The target is a PilZ domain-containing protein from Terrihabitans, and the sequence shown may be just one domain of it. Its binding site spans strands and neighbouring loops, mixing arginines with hydrophobic side chains and exposed backbone.

Target sequence: MDPADNKRRSPRMRTMKGASVILPGSASAFSCVMRNLSEHGALVELPSTIGIPGAVILQTQDGTLNRHCRVVWRTEVRLGLEFTD

The binder is an antibody Fv, with residues numbered sequentially along each chain.

Starting design: VH: DVQLQESGPSLVKPSQTLSLTCSVTGDSVGDGAWSWIRKFPGNRLEYMGYVDDDGKSGYNPSLKSRISITRDTSKNQYYLDLNSVTTEDTATYYCANETLAYWGQGTLVTVSA VL: DIVLTQSPATLSVTPGNSVSLSCRASQSIEEQLHWYQQKSHESPRLLIKFANTLESGIPSRFSGSGSGTDFTLSINSVETEDFGMYFCQQNSQFPPTFGGGTKLEIK

Predicted structure:
């Protein structure tokens, strides 16, 4: 094993699951694709991150995930999410 | 612990390409997004752009026509190329992780004839 | 781009006194505001994340407050190692942007 692989205890699992980013206290939901999942958070991709607040709910379409999240970084089309519940 | 270190030339002539390397230990450049930031004389900080886990890049619109950020996951490194530099590009250049929580020590690049 | 305006540009203080540094955003960024310290010849050091959450290893004399557009970094009983530059940074809209900084110096 490369010494550089001696990293974090929470490996990211690649995925391509359909999901929704839901704005708390609102009926607003934004379709996204969950690209990575770990013990502590997820990476999601959507058409635009404009208007997405710092606190959201991530729900997968298959019902396996429903978590409160905080946005810890973002690009034009991606959100790095940390689970807060 | 995550560590980042910049390397490259400290002096670049106008019209040339500024090329820098960030070497990462304690994490994989194949995971998440990895950033370049610069600080101009006078303490103005500017976010430059990133490369993500798909190898796709995104840039500050102010630099879009001149900047390229790439990576090499086998070396655990990512790179900055800034084309057609002028003296206005003189700055200390930093690499940083996706949340901007971990920064390299920075490298001063002077653009001068 | 979201503009962050820091004030004052320079703040002179005698060690032991308390200070507050201001950061104002050009539009609401909720709590998506982070504070950094940068001393001479060092890289930026994250102090406060999400407006009010102290980063691990940062002394409790540092605190942050505010939401929306007006934010404050407070240093209770300034120590000699606290002198340097302080920057705010937003992550509400890409690209991230930084304030112009406040220099904290000895009086």
């Amino acid at each position: 094993m490369d010494p550089a692989d001696n990293k974090r205890r929470s490996p990211r699992m690649r995925t391509m699951k359909g999901a929704s980013v839901i704005l708390p206290g609102s009926a607003s939901a934004f379709s996204c694709v969950m690209r990575n999942l770990s013990e502590h958070g997820a990476l999601v991709e959507l058409p635009s991150t404009i208007g997405i607040p710092g606190a959201v709910i991530l729900q997968t379409q298959d019902g396996t995930l429903n978590r409160h999240c905080r946005v810890v970084w973002r690009t034009e089309v991606r959100l790095g999410l940390e689970f807060t519940d | 612990d995550v560590q980042l270190q910049e390397s490259g030339p400290s002096l670049v002539k106008p019209s040339q390409t500024l090329s820098l390397t960030c070497s990462v230990t304690g994490d994989s450049v194949g995971d998440g997004a990895w950033s370049w930031i610069r600080k101009f004389p006078g303490n103005r900080l500017e976010y430059m752009g990133y490369v993500d886990d798909d190898g796709k890049s995104g840039y500050n619109p102010s630099l879009k026509s001149r900047i390229s950020i790439t990576r090499d996951t086998s070396k655990n490194q990512y790179y900055l190329d800034l084309n057609s530099v002028t003296t206005e590009d003189t700055a200390t250049y930093y690499c940083a992780n996706e949340t901007l929580a971990y920064w390299g020590q920075g490298t001063l690049v002077t653009v001068s004839a | 781009d979201i503009v962050l305006t820091q004030s004052p540009a320079t703040l002179s203080v005698t060690p032991g006194n308390s200070v507050s540094l201001s950061c104002r955003a050009s539009q609401s960024i909720e709590e998506q505001l982070h504070w950094y310290q940068q001393k001479s010849h060092e890289s930026p050091r994250l102090l406060i994340k999400f407006a009010n959450t102290l980063e691990s290893g940062i002394p409790s004399r540092f605190s942050g407050s505010g939401s929306g557009t007006d934010f404050t970094l407070s240093i209770n009983s300034v120590e000699t190692e606290d002198f340097g530059m302080y920057f705010c940074q937003q992550n509400s809209q890409f690209p991230p942007t930084f304030g112009g900084g406040t220099k904290l110096e000895i009086k």

Every structure and binding effect described here is computed, not measured. Each candidate is compared with the parent, the best design up to that point. Binder residues are marked heavy or light, and the residues they contact belong to the target.

## Candidate 1

What does heavy Y102E do in CDR-H3?

Prediction: The mutation is predicted to be tolerated, and the parent stays. Neither tyrosine nor glutamate makes steady contact with the target, so the new charge has no lasting partner.

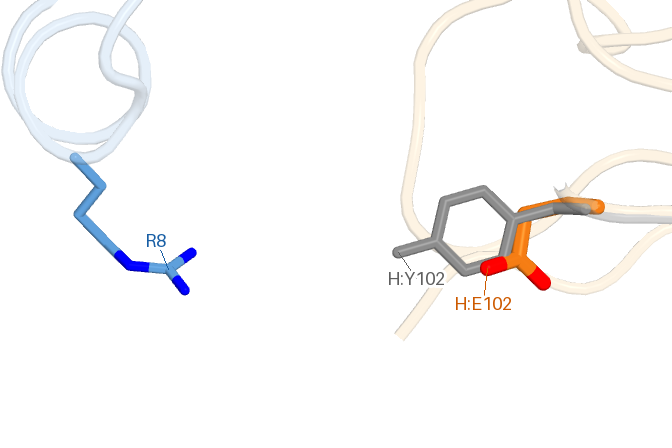
Heavy Y102E is shown with target R8, with the old side chain gray, the new one orange and target residues blue. Only one of the repeated predictions is pictured each time, with dashes for its possible hydrogen bonds; some don't hold up in repeat predictions, and the text doesn't count them.

## Candidate 2

How does light Q32V fare in CDR-L1?

Prediction: Predicted affinity falls, so the parent is kept. Glutamine rests against G54 and hydrogen-bonds to the V71 backbone, whereas the shorter valine only grazes G54. Hydrogen bonds from heavy D53 to N36 and from the light N91 backbone to R74 also disappear.

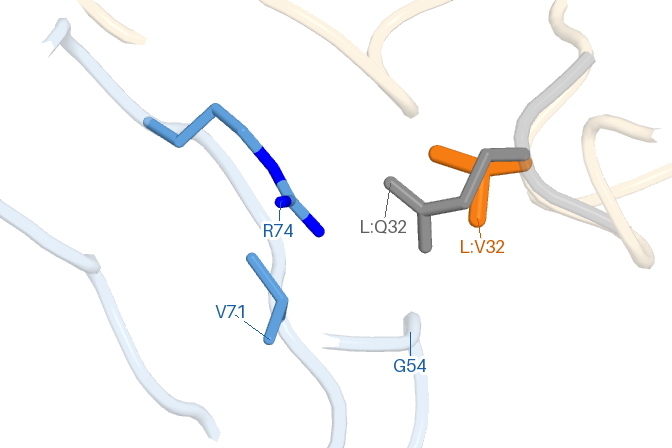
Light Q32V is shown with target G54, V71 and R74.

## Candidate 3

What follows from heavy Y50N in CDR-H2?

Prediction: The modelled interaction is about as strong as before, and the parent remains. Tyrosine lies against T75, while asparagine just brushes W73, R74 and T75. The binder shifts: heavy D53 trades its salt bridge with R78 for one with R12, heavy D52 meets W73, and light F50 leaves V72. These gains and losses may cancel.

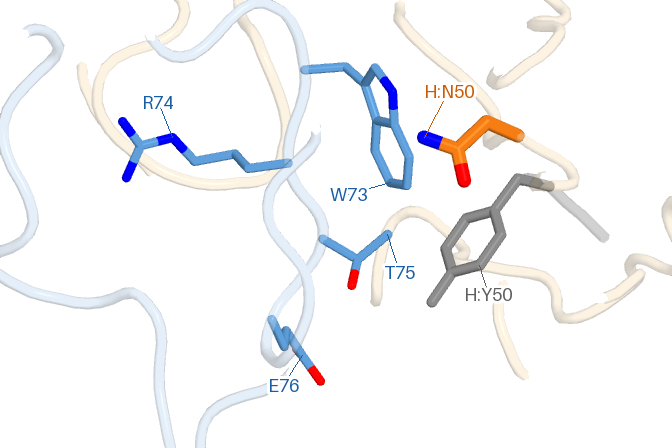
Heavy Y50N is shown with target W73, R74, T75 and E76.

## Candidate 4

Does heavy D27N in CDR-H1 change the picture?

Prediction: Predicted affinity holds level, leaving the parent in place. Aspartate only skims K7 and asparagine has no steady contact, so the charge seems to contribute little in this pose.

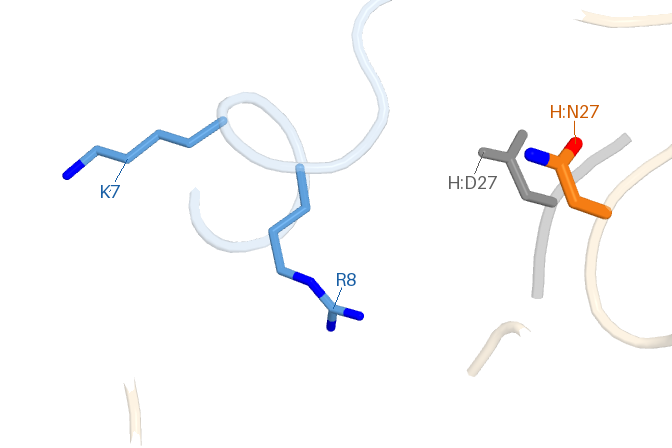
Heavy D27N is shown with target K7 and R8.

## Candidate 5

What is the effect of heavy G58D in CDR-H2?

Prediction: This candidate is expected to be a much weaker binder and is dropped. Glycine has no steady contact, but aspartate brings a negative charge close to E76. Repulsion may contribute, as may introducing a side chain where there was none. New contacts elsewhere, including a salt bridge from heavy D27 to R9, do not compensate.

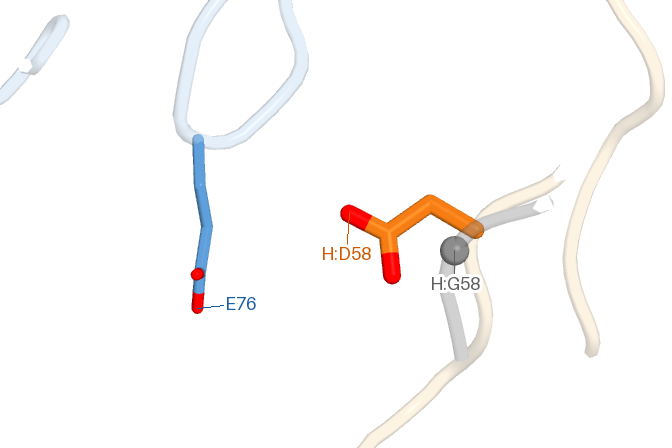
Heavy G58D is shown with target E76.

## Candidate 6

How does heavy D52W in CDR-H2 compare with the parent?

Prediction: It comes out behind in the prediction and is set aside. Aspartate forms a salt bridge with R78. Tryptophan instead spreads across L43, W73, T75 and R78, but the extra packing apparently cannot replace the charge pair.

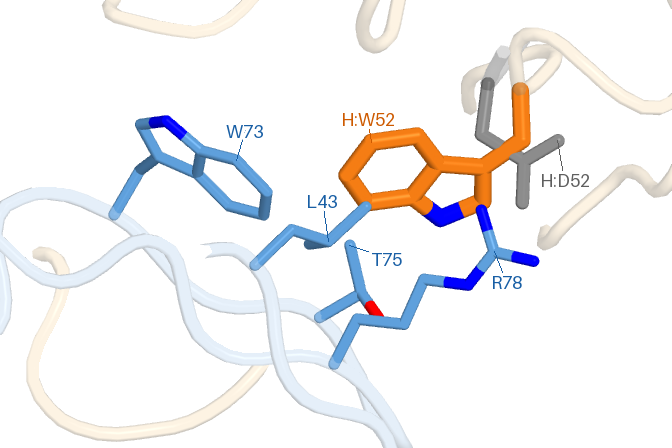
Heavy D52W is shown with target L43, W73, T75 and R78.

## Candidate 7

What happens with heavy D53H in CDR-H2?

Prediction: The modelled interaction gets weaker, and the parent stands. Aspartate hydrogen-bonds to N36 and forms a salt bridge with R78. Histidine sits against N36 and L43 and offers R78 only a hydrogen bond, while heavy K56 ends up near that same positive residue. The loop probably needs its negative charge here.

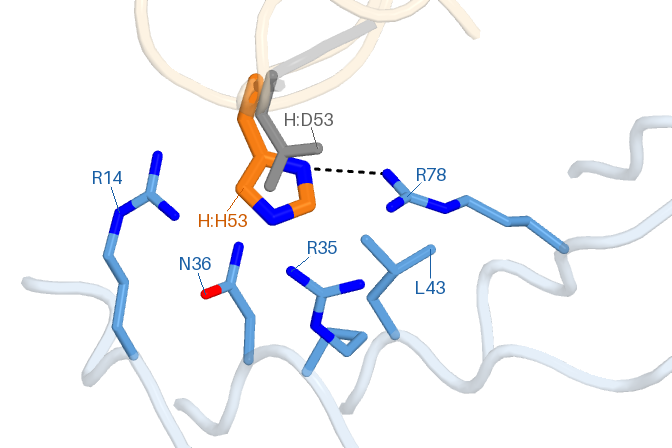
Heavy D53H is shown with target R14, R35, N36, L43 and R78.

## Candidate 8

What does light Q32L do in CDR-L1?

Prediction: Leucine is predicted to be tolerated, though the parent keeps its glutamine. The hydrogen bond to the V71 backbone goes, but packing against G54 survives. Taken with valine, this suggests that reaching G54 matters more than the hydrogen bond.

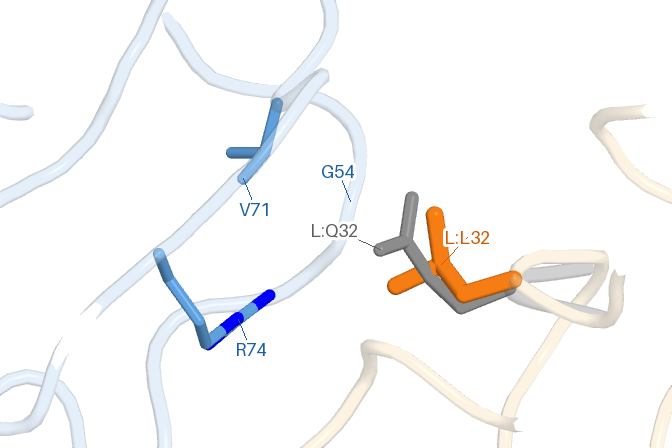
Light Q32L is shown with target G54, V71 and R74.

## Candidate 9

How does light S92R fare in CDR-L3?

Prediction: Predicted affinity rises, and this candidate becomes the parent. Serine hydrogen-bonds to R74 through its own backbone. Arginine keeps that bond and reaches the backbone of I52 to add another, which seems to outweigh placing a positive charge near R74.

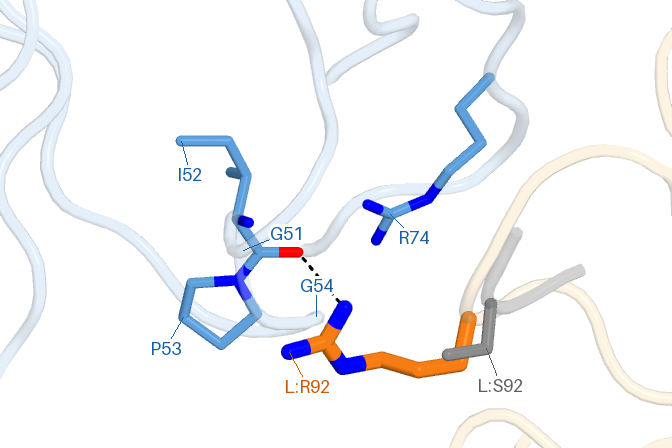
Light S92R is shown with target G51, I52, P53, G54 and R74.

## Candidate 10

What follows from light R92N at the same position?

Prediction: The candidate is expected to be a weaker binder, so arginine stays. Asparagine retains the backbone bond to R74 but, like serine, makes none to I52, which suggests that reach matters. Elsewhere, heavy D54 gains a salt bridge with R14, and heavy Y50 loses a hydrogen bond to E76.

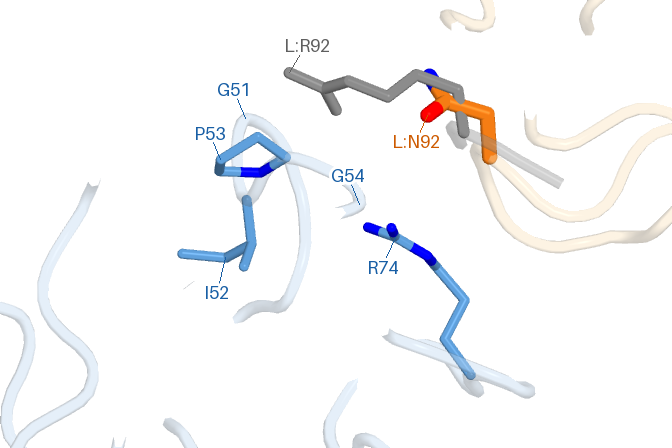
Light R92N is shown with target G51, I52, P53, G54 and R74.

## Candidate 11

What is the effect of light E31S in CDR-L1?

Prediction: It comes out about even in the prediction, and the parent is unchanged. Glutamate has only a glancing contact with G54, and serine has no steady one. The hydrogen bond from heavy Y50 to E76 is lost here too, with no evident cost.

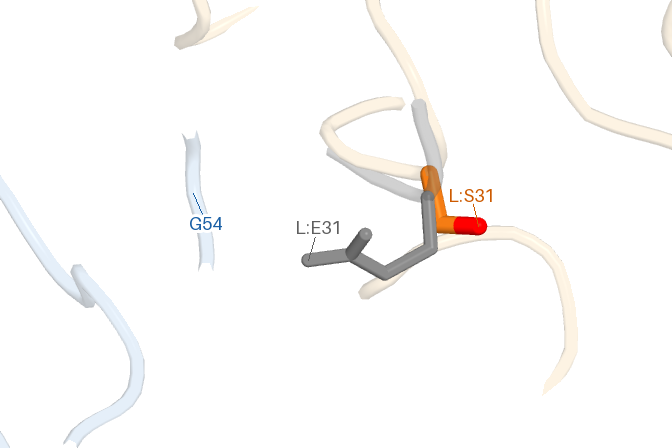
Light E31S is shown with target G54.

## Candidate 12

How does light Q93Y in CDR-L3 compare with the parent?

Prediction: Predicted affinity hardly moves, so the mutation is not carried forward. Glutamine grazes R74 and tyrosine grazes I50, leaving the position peripheral. As the binder shifts, heavy D53 pairs with R35, light R92 bonds to the I50 backbone, and heavy E98 exchanges its hydrogen bond to W73 for a salt bridge with R12.

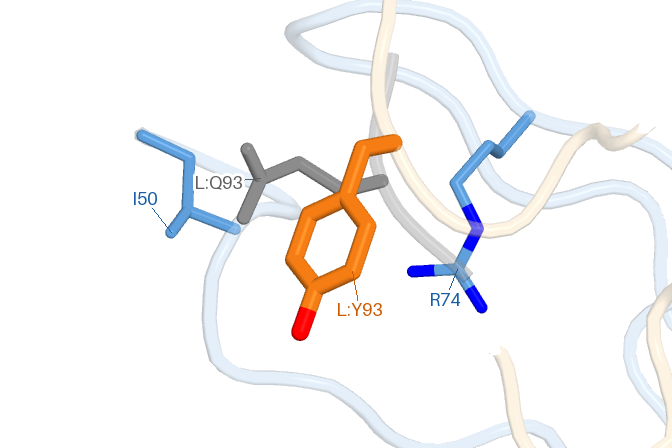
Light Q93Y is shown with target I50 and R74.

## Candidate 13

What happens with heavy D52Y in CDR-H2?

Prediction: Tyrosine is predicted to be damaging and is not kept. It packs against W73, T75 and R78 but gives up the salt bridge with R78. As with tryptophan, an aromatic ring seems a poor substitute for a small acid.

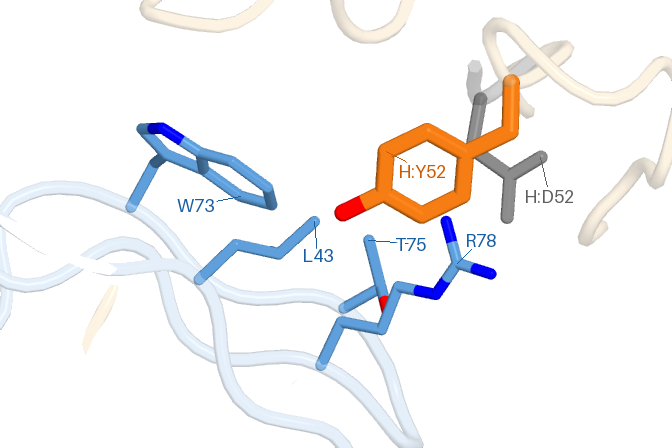
Heavy D52Y is shown with target L43, W73, T75 and R78.

## Candidate 14

What does heavy D54Y do in CDR-H2?

Prediction: The modelled interaction gets weaker, so the parent remains. Aspartate forms salt bridges with R35 and R78, despite lying near the acidic E45. Tyrosine merely leans on R35. Losing the attraction to the arginines probably costs more than relieving the repulsion saves.

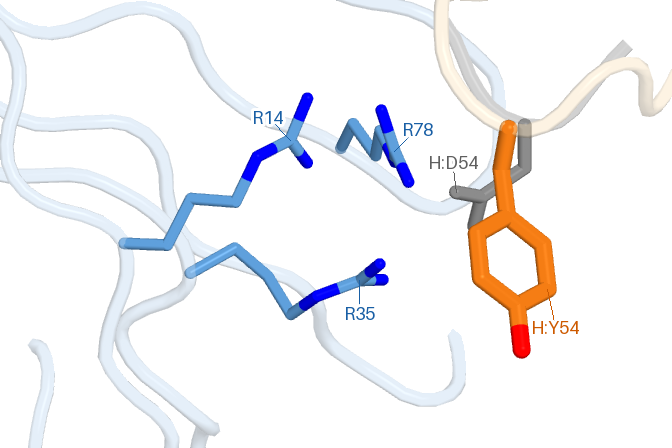
Heavy D54Y is shown with target R14, R35 and R78.

## Candidate 15

How does heavy G58R fare in CDR-H2?

Prediction: It comes out far behind in the prediction, and glycine stays. Arginine adds a salt bridge with E76 where glycine had no steady contact. However, the binder shifts, heavy Y50 moves its hydrogen bond from E76 to T75, and heavy E98 loses its bond to W73. Since both charges do badly, the position probably needs glycine's small size or backbone freedom.

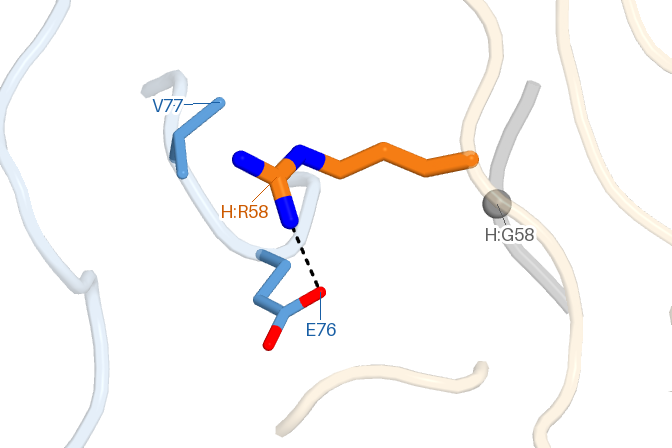
Heavy G58R is shown with target E76 and V77.

## Candidate 16

What follows from light E30R in CDR-L1?

Prediction: Predicted affinity falls sharply, and the candidate is discarded. Glutamate rests on P53 and hydrogen-bonds to the G54 backbone, while arginine holds no steady contact. A carboxylate can accept a bond from a backbone amide, which arginine's side chain cannot, and this may explain the loss. New salt bridges from heavy D53 and D54 to R14 do not make up for it.

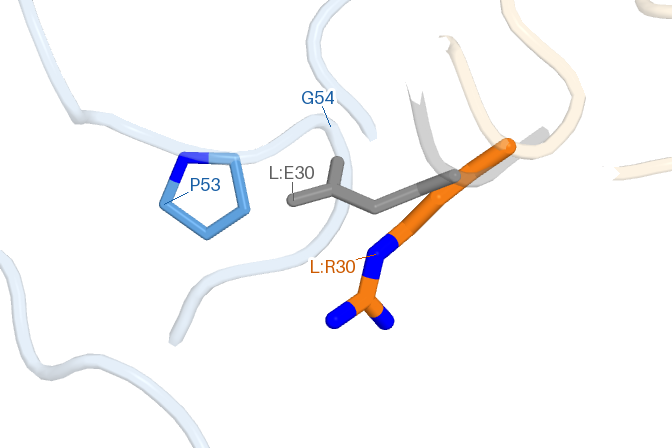
Light E30R is shown with target P53 and G54.

## Candidate 17

What is the effect of light F50Q in CDR-L2?

Prediction: This candidate is expected to be a weaker binder, so phenylalanine is retained. The ring covers R70 and V72. Glutamine still touches R70 and adds a hydrogen bond to the V71 backbone, but leaves V72, suggesting that hydrophobic cover is worth more here.

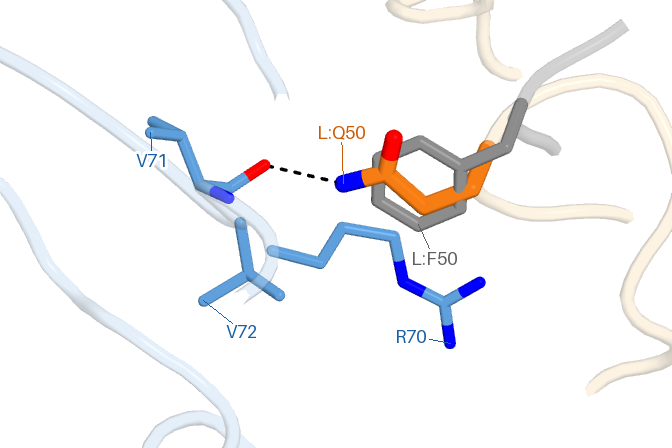
Light F50Q is shown with target R70, V71 and V72.

## Candidate 18

What happens with heavy E98P in CDR-H3?

Prediction: Proline is predicted to be advantageous, and the candidate becomes the parent. Glutamate both packs against W73 and hydrogen-bonds to it, while proline keeps only the packing. The binder shifts, bringing heavy D27 into a salt bridge with R12 and heavy D53 against L43 and into a salt bridge with R35. The gain may come from these contacts, from a stiffer loop, or from a nonpolar ring suiting tryptophan.

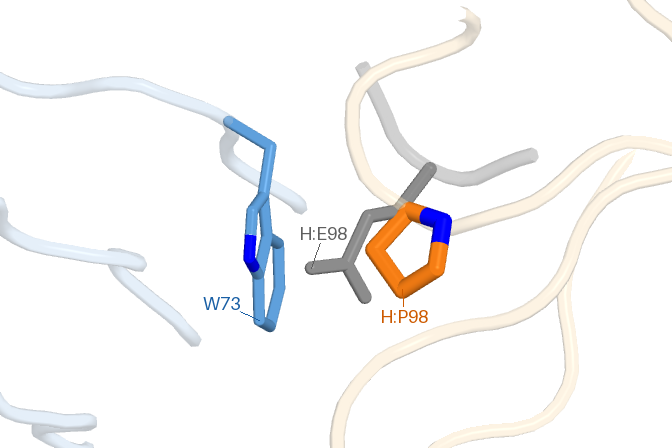
Heavy E98P is shown with target W73.

## The resulting design

The best design carries light S92R/heavy E98P. It is expected to be a much stronger binder than the starting design, and its interface is modelled with confidence.

Final design: VH: DVQLQESGPSLVKPSQTLSLTCSVTGDSVGDGAWSWIRKFPGNRLEYMGYVDDDGKSGYNPSLKSRISITRDTSKNQYYLDLNSVTTEDTATYYCANPTLAYWGQGTLVTVSA VL: DIVLTQSPATLSVTPGNSVSLSCRASQSIEEQLHWYQQKSHESPRLLIKFANTLESGIPSRFSGSGSGTDFTLSINSVETEDFGMYFCQQNRQFPPTFGGGTKLEIK

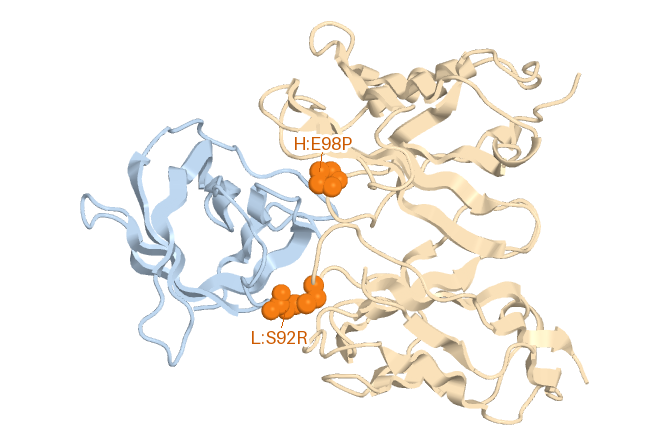
The whole final complex is shown with the target pale blue, the binder pale orange and the side chains that differ from the start as orange spheres.

## What this target wants

The predictions favor aspartates at heavy 52, 53 and 54, facing target R35 and R78. Aromatic replacements lower predicted affinity at each, even when they add packing. Along the V72 and W73 strand, the models prefer nonpolar rings, with phenylalanine at light 50 and proline at heavy 98.

The target loop from I52 to G54 offers backbone to bond with and pack against. The favored partners are glutamate at light 30, a long hydrogen-bond donor such as arginine at light 92, and glutamine or leucine at light 32.

The changes to avoid most are a charged side chain in place of glycine at heavy 58 and a charge reversal at light 30. Heavy 27, 50 and 102 and light 31 and 93 each accept the replacement tried, with no predicted gain.